Student: The target is a DUF3617 family protein from Devosia: MKFLPLLAGLLLASPAAAQGTDPHTVLTLRGECQALAAGSEDLIDICAGEIMQVIYTDHRMELAIWTDSPSGRFLVFSGPATEDEAGLAQQIDLVIDGQDGSGNNNVDRAATGQCTLNGNPSEGPVQFTCEATDDAGNGYRFAFLTDGGVPENMLD

The starting nanobody, numbered sequentially, is: QVQLVESGGGLVQAGGSLRLSCAASERTFIVSSTGWFRQAPGKEREFVAAIMAFGVGTDYADSVKGRFTISRDNNKNTISLQMNSLKPEDTAVYYCAAAGPYSRSVGEESMAHWGQGTQVTVSS

Modelled complex:
Amino acid sequence: MKFLPLLAGLLLASPAAAQGTDPHTVLTLRGECQALAAGSEDLIDICAGEIMQVIYTDHRMELAIWTDSPSGRFLVFSGPATEDEAGLAQQIDLVIDGQDGSGNNNVDRAATGQCTLNGNPSEGPVQFTCEATDDAGNGYRFAFLTDGGVPENMLD
Amino acid sequence: QVQLVESGGGLVQAGGSLRLSCAASERTFIVSSTGWFRQAPGKEREFVAAIMAFGVGTDYADSVKGRFTISRDNNKNTISLQMNSLKPEDTAVYYCAAAGPYSRSVGEESMAHWGQGTQVTVSS
């Protein structure tokens, strides 16, 4: 038997979920914020009108939503996504509430929710609609209509 | 929170090479701009090299262009700095740093997490 302990460890050392997390698609999208809320906070007035969509090779999507706040506050909806004829649907399993800047303390929370988009942003305006609830009971809402411009592809 | 751990520093003769490594939490180097800074005795800390979030680009200080190469290994959640053609003026403590997630800048003021540093000494 040429089957070494190494091969048994090799089989255990190849979990797909812990590897293959390279970005496949990284797009910056501009448009109009229609809703942005986190817990008891309504953030619509500081919503930056620019988002980043990241899709990984394992089909996880992360949607980063920036604000114009002095702290550089941002939200991320993260979770597996599937594409069908009607568009793309993300099942949110993680929300990140963070701040861009030195010494920040991001809050990562397990969550349940969904984002959908009703088309391909490269082909015209699309509507993002997102709702989630985190493990502390905070609700999140985001609605965004892209302007139909050519998305900025950050991988090129 | 996020911990960054540098390794690979040491003593090397001028003209030699060293490779620094920095390890972090599983997601840090994918979603954050990260890089290397250095501080020589009596000097301000200065930028050396950075790799941007999602691998969308790299940047280098003019003093190290062509000699140093930054790289990222998402599977190991590490970044590395290959330092070739080392000079005595490269002697410094080298720090690994990471911006907050989804930050679009690589300046020192944008860095949210810092390693403790590793000494590089280049003898003439």

Tutor: All structures and binding effects here are computed rather than measured, and may be mistaken.

Student: What happens with E to D at position 26, V to L at 56 and S to T at 110?

Tutor: Predicted binding is essentially unchanged, so the starting design remains the parent. Position 26 in CDR1 has no lasting contact either way. In CDR2, L56 rests against the target's M154 as V56 does, a similar hydrophobic pairing. In CDR3, T110 sits more snugly on the target's G101, without evident benefit.

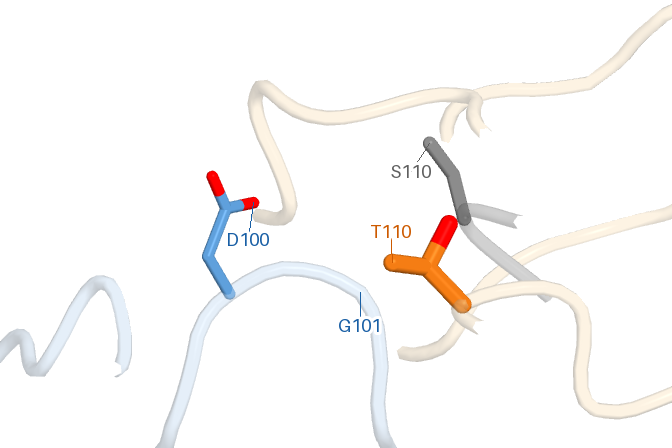
S to T at position 110 near the target's D100 and G101, with the old side chain gray, the new one orange and target residues blue. Here and below, any dashes link polar atoms that lie close in one sampled model; only those that persist from model to model count as bonds in the text.

Student: And R to G at position 104?

Tutor: Computed binding goes down. In the parent's CDR3, R104 forms a salt bridge with the target's E50 and lies against its W66. Glycine has neither the charge nor the reach, which probably matters. The variant has no reliable placement on the target, and we drop it.

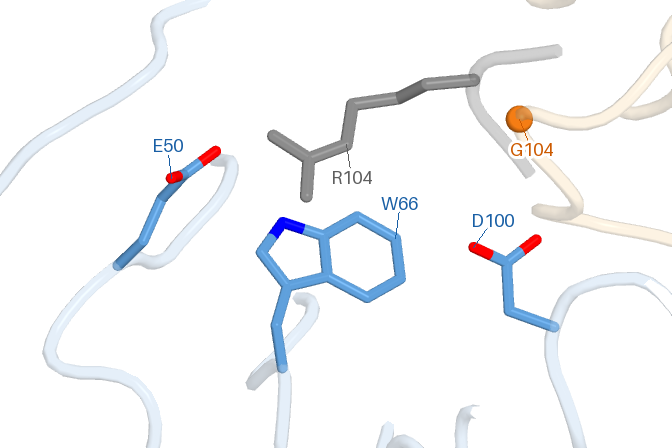
R to G at position 104, with the target's E50, W66 and D100.

Student: What about V to I at position 56, P to V at 101 and R to L at 104?

Tutor: The predicted effect is negative, with the new contacts uncertain. Isoleucine keeps position 56 hydrophobic, while valine replaces a rigid CDR3 proline that grazes the target's F74 and N106. Leucine cannot form the salt bridge with E50, a plausible cause, though the swaps aren't separated. The parent stays.

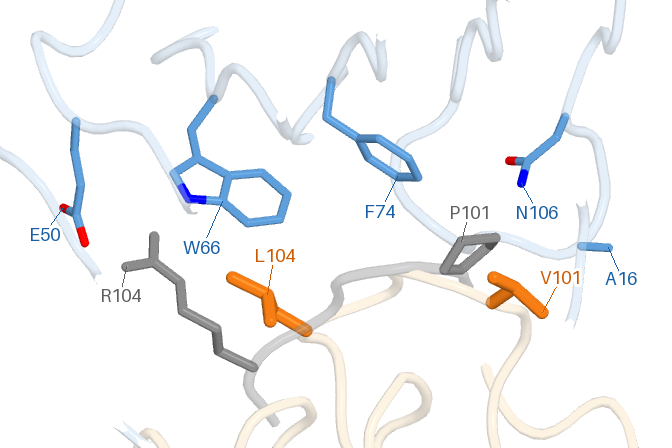
R to L at position 104 and P to V at 101, with the target's E50, W66, F74 and N106.

Student: Suppose we combine V to S at position 56, A to H at 99 and P to L at 101.

Tutor: This variant is less likely to bind, by the model, and is discarded. Its position on the target is unclear. Serine offers the target's M154 less hydrophobic surface, histidine adds bulk at a noncontacting CDR3 position, and leucine removes proline's backbone constraint. Any could contribute.

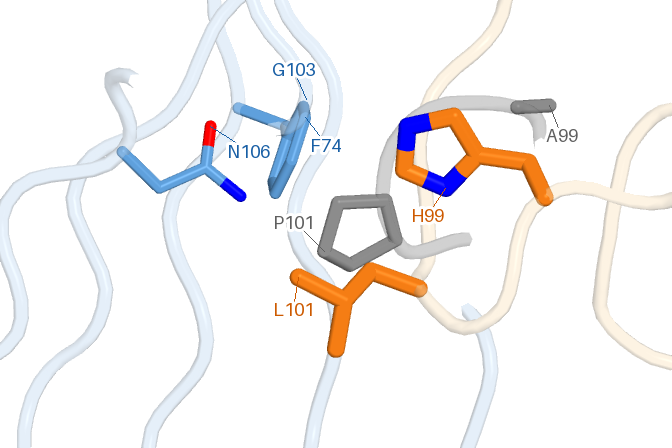
P to L at position 101 and A to H at 99, with the target's F74, G103 and N106.

Student: Does E to Q at position 109 matter?

Tutor: Computed binding holds about level, so it isn't adopted. This CDR3 glutamate only brushes the target's G101 and S102, and glutamine does likewise, also grazing G103. The charge seems dispensable here.

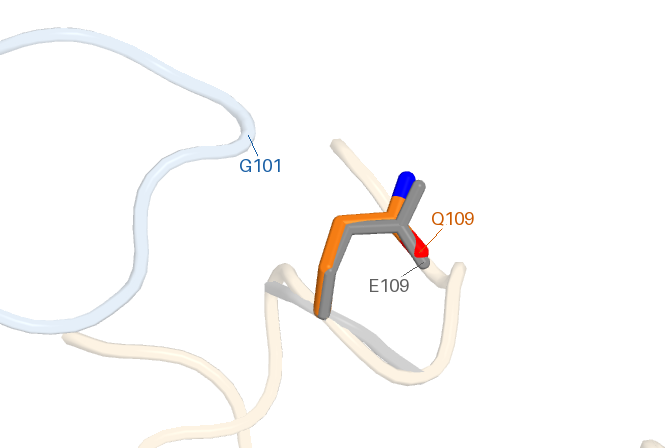
E to Q at position 109 near the target's G101, with the old binder laid onto the new pose.

Student: How about Y to M at position 102?

Tutor: Predicted binding is reduced. Y102 in CDR3 nestles among the target's V54, E62, A64, F74 and V76, all on strands, and hydrogen bonds to E62. Methionine is hydrophobic but lacks the ring and hydroxyl that seem to suit this patch. No convincing complex emerges, and tyrosine stays.

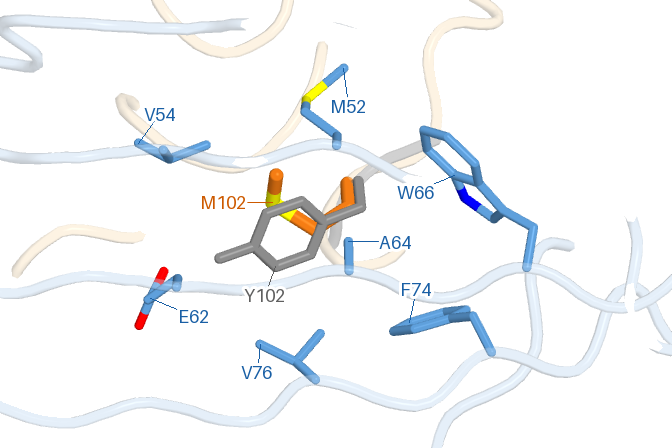
Y to M at position 102, laid onto the parent's pose, with the target's V54, E62, A64, F74 and V76.

Student: Next door, what does S to H at position 103 do?

Tutor: Computed binding goes up sharply, and this becomes the parent. Serine makes a hydrogen bond to the target's D100. Histidine instead presses against F74 and D100 and hydrogen bonds to N106. Its polar ring probably suits this spot because it can both meet an aromatic strand residue and bond with the neighbouring loop.

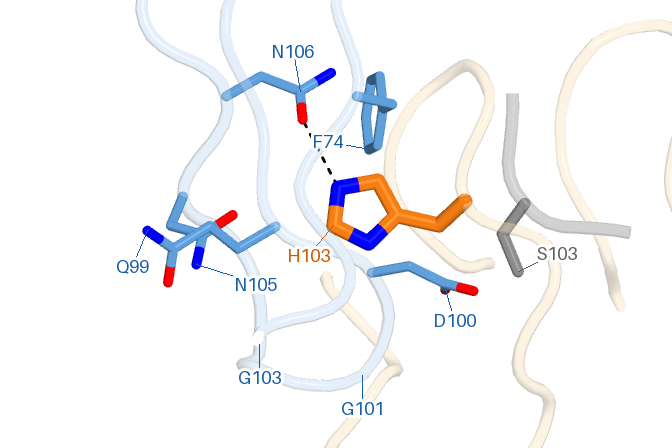
S to H at position 103, with the target's F74, D100 and N106.

Student: And G to H at position 107?

Tutor: The predicted effect is negative, so glycine stays. Neither residue at this CDR3 position holds a contact. Elsewhere, though, the binder's R27 loses its salt bridge and packing with the target's D22, and the binder's S105 loses a hydrogen bond to D100. The effect may be indirect, through loop shape.

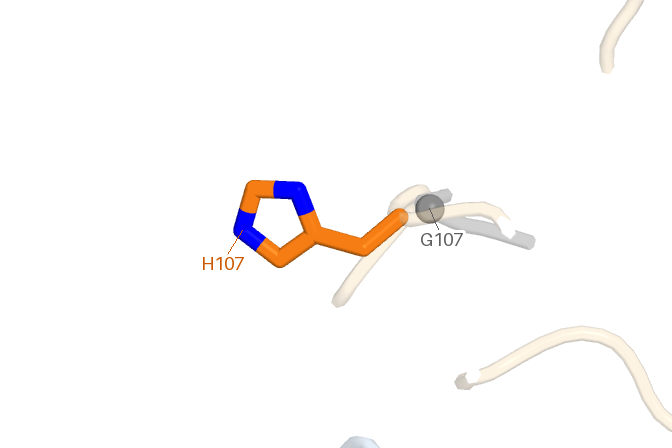
G to H at position 107, with no target residue close enough to draw.

Student: What follows from I to G at position 30, S to R at 105 and S to D at 110?

Tutor: Computed binding goes down, and the parent stands. Glycine gives up the hydrophobic contact of CDR1's I30 with the target's P23 and L155. R105 keeps a backbone hydrogen bond to the target's D100 but trades serine's side-chain bond for packing against D100 and G101. D110 only skims that loop, where serine rests on G101. The binder's Y102 also leaves V54, and its E109 loses a backbone bond to G103. Losing I30 is one suspect among several.

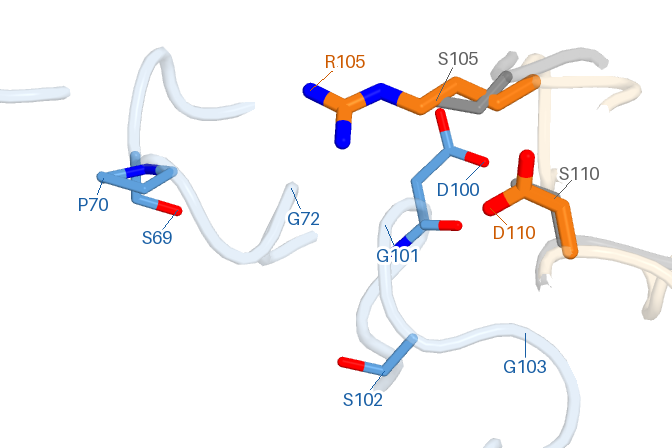
S to R at position 105 and S to D at 110, with the target's D100, G101, S102 and G103.

Student: Now P to L at position 101, Y to P at 102 and R to Q at 104?

Tutor: Predicted binding is greatly reduced, with no dependable pose, so none is kept. The parent's P101 makes a backbone hydrogen bond to the target's N106, Y102 covers the strand patch, and R104 contacts W66 and D100. Moving the proline may reshape CDR3, while the aromatic ring and positive charge also disappear.

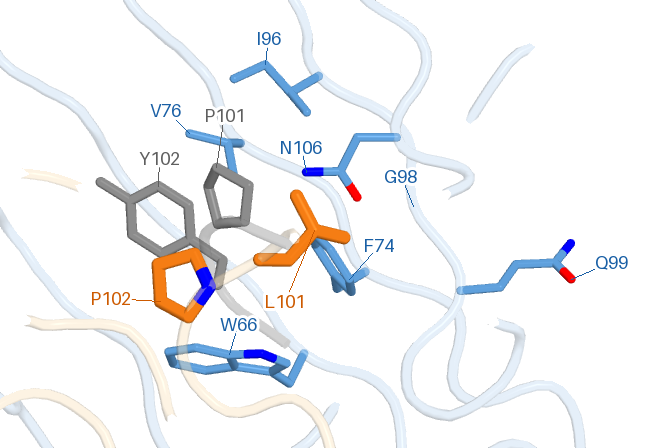
Y to P at position 102 and P to L at 101, laid onto the parent's pose, with the target's W66, F74, V76 and N106.

Student: What about F to V at position 54, Y to A at 102 and H to K at 103?

Tutor: By the model, this is far less likely to bind, and we keep the parent. F54 in CDR2 lies against the target's hydrophobic V26, M52 and M154, and valine has less reach. The rings at 102 and 103, which both meet the target's F74, vanish too. Lost packing is a likely explanation, but the variant cannot be placed reliably.

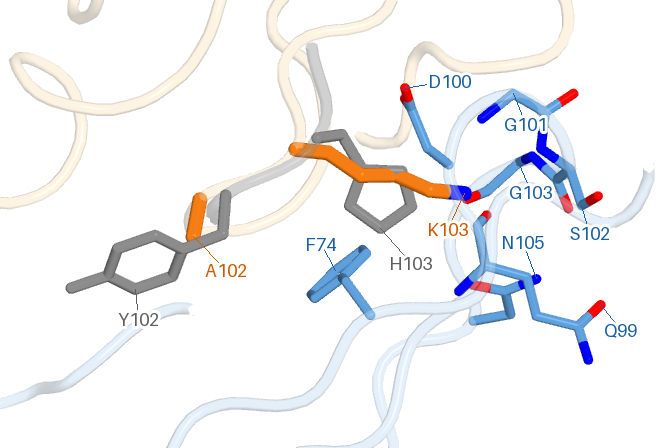
Y to A at position 102 and H to K at 103, laid onto the parent's pose, with the target's F74, Q99 and D100.

Student: Take S to Y at position 32, A to M at 53 and S to D at 110.

Tutor: Predicted binding is improved, and all three carry forward. Position 32 in CDR1 still has no stable contact. In CDR2, methionine reaches the target's W66, which alanine doesn't. D110 keeps the contact with the target's G101 and adds hydrogen bonds to the backbone of S102 and G103. The binder's F54 gains P23, while R27 loses packing with D22, Y102 with V54, and E109 its bond to G103. M53 and D110 look useful, but neither is tested alone, and D110 also appears in an earlier unfavorable combination.

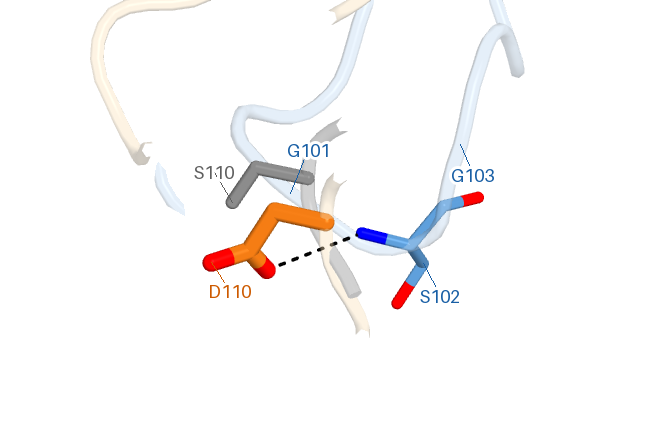
S to D at position 110, with the target's G101, S102 and G103.

Student: What does Y to H at position 102 give?

Tutor: The predicted effect is strongly negative, so tyrosine remains. In this parent it touches the target's E62, A64, W66, F74 and V76, hydrogen bonding to E62. Histidine leaves the pose unresolved. Being shorter and more polar, it may be unable to cover the hydrophobic patch and reach E62.

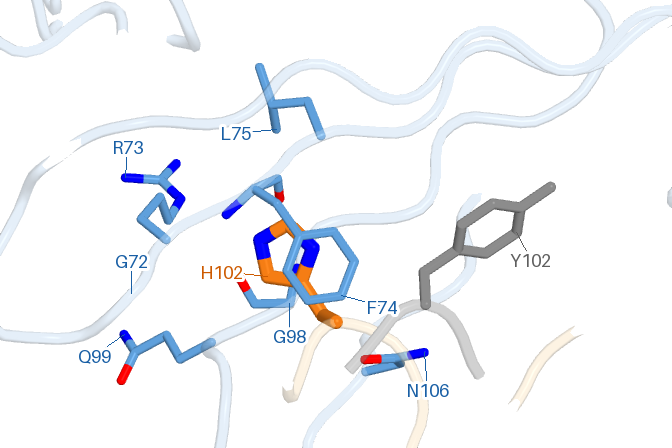
Y to H at position 102, laid onto the parent's pose, with the target's F74, Q99 and N106.

Student: And V to G at position 31, S to R at 105 and G to H at 107?

Tutor: Predicted binding is about the same, and the parent is retained. CDR1 loses a faint touch on the target's Y56. R105 gives up serine's side-chain bond to the target's D100, but bonds to the backbone of P70 and D100 and leans on D100 and G101. H107 makes no steady contact, while the binder's Y102 gains a backbone bond to W66. Gains and losses may cancel.

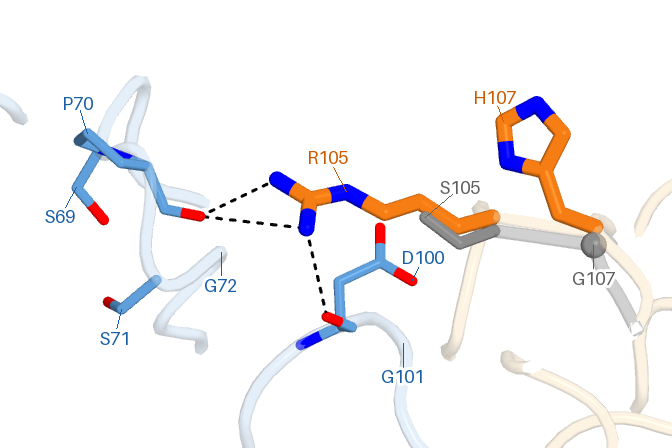
S to R at position 105 and G to H at 107, with the target's P70, D100 and G101.

Student: How do P to G at position 101, Y to L at 102 and D to Y at 110 fare?

Tutor: Computed binding goes down steeply, and they are dropped. Glycine may loosen CDR3 where it bonds to the target's N106, leucine cannot hydrogen bond to E62, and tyrosine may crowd the loop around G101. Without a trustworthy pose, these remain guesses.

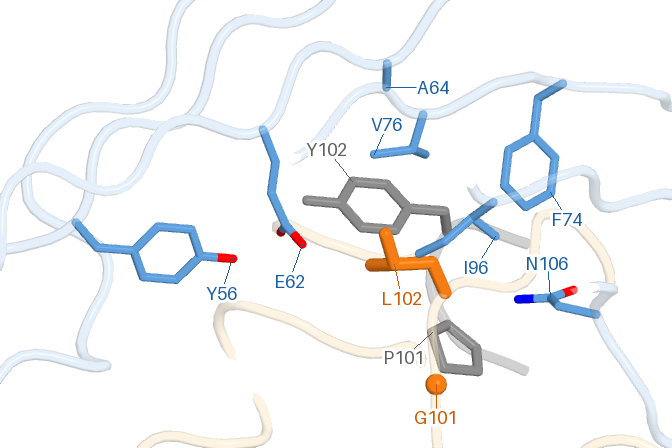
Y to L at position 102 and P to G at 101, with the target's E62, F74, V76 and N106.

Student: What of F to P at position 54, G to A at 100 and Y to K at 102?

Tutor: The variant is much less likely to bind, by the model, and is set aside with its contacts unknown. Proline removes the ring lying against the target's P23, V26, M52 and V54. Alanine adds bulk where CDR3 grazes the target's G103 and N104. Lysine could in principle pair with E62, but probably suits the surrounding hydrophobic residues poorly.

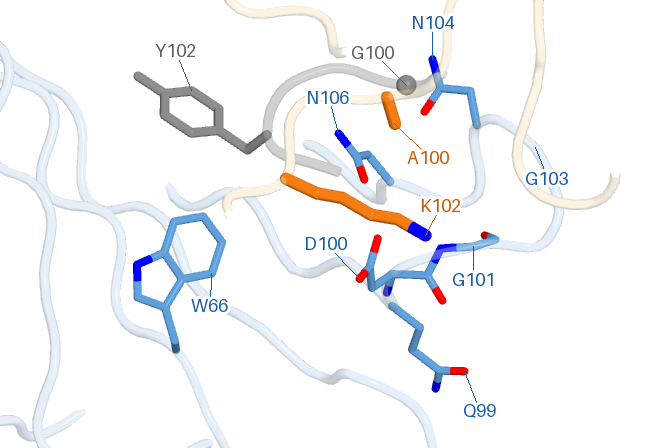
Y to K at position 102 and G to A at 100, laid onto the parent's pose, with the target's W66, G103 and N104.

Student: And V to G at position 31, M to L at 52 and G to H at 107?

Tutor: Computed binding hardly moves, so the parent stays. The light touch on the target's Y56 disappears, and neither CDR2's position 52 nor position 107 makes steady contact before or after. The binder's S105 loses a hydrogen bond to the target's D100. The contacts don't explain why H107 is tolerated here but not alone in an earlier parent.

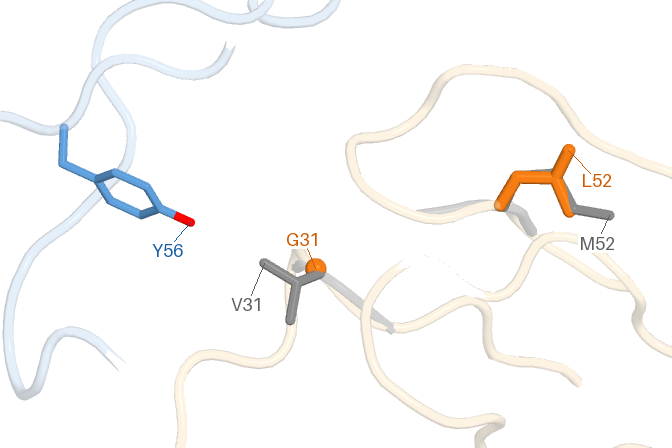
V to G at position 31 and M to L at 52, with the target's Y56.

Student: Which design comes out best overall?

Tutor: The one with Y32, M53, H103 and D110. Its predicted binding is greatly improved over the start, though the modelled interface is only moderately confident. Its sequence is: QVQLVESGGGLVQAGGSLRLSCAASERTFIVYSTGWFRQAPGKEREFVAAIMMFGVGTDYADSVKGRFTISRDNNKNTISLQMNSLKPEDTAVYYCAAAGPYHRSVGEEDMAHWGQGTQVTVSS

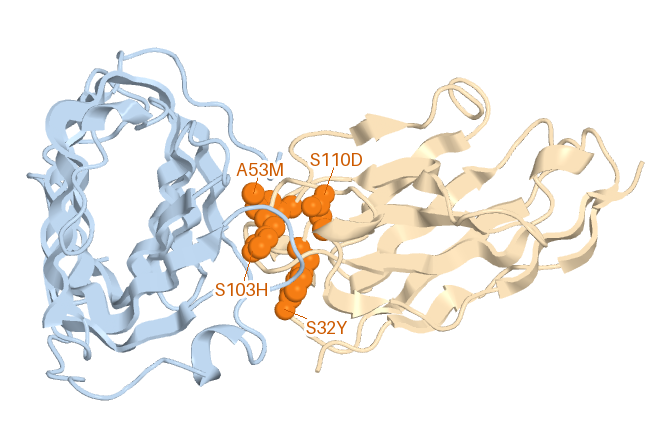
The final complex, with the target pale blue, the binder pale orange and side chains that differ from the start as orange spheres.

Student: So what does this target want from a binder?

Tutor: The predictions favor a CDR3 built around tyrosine at 102, covering the target's hydrophobic strands and bonding to E62, and histidine at 103, bridging F74 and the loop from Q99 to N106. They favor arginine at 104 for the target's E50 and W66, and are consistent with hydrogen bonding from the binder's S105 and D110 to that same loop.

Around this core, the best design places hydrophobic I30, M53, F54 and V56 against the target's P23, W66, V26 and M52, and M154, respectively, though no single swap tests them. The predictions argue against replacing the binder's Y102 or R104 and, less directly because those swaps come in groups, against losing P101 or shrinking I30 or F54.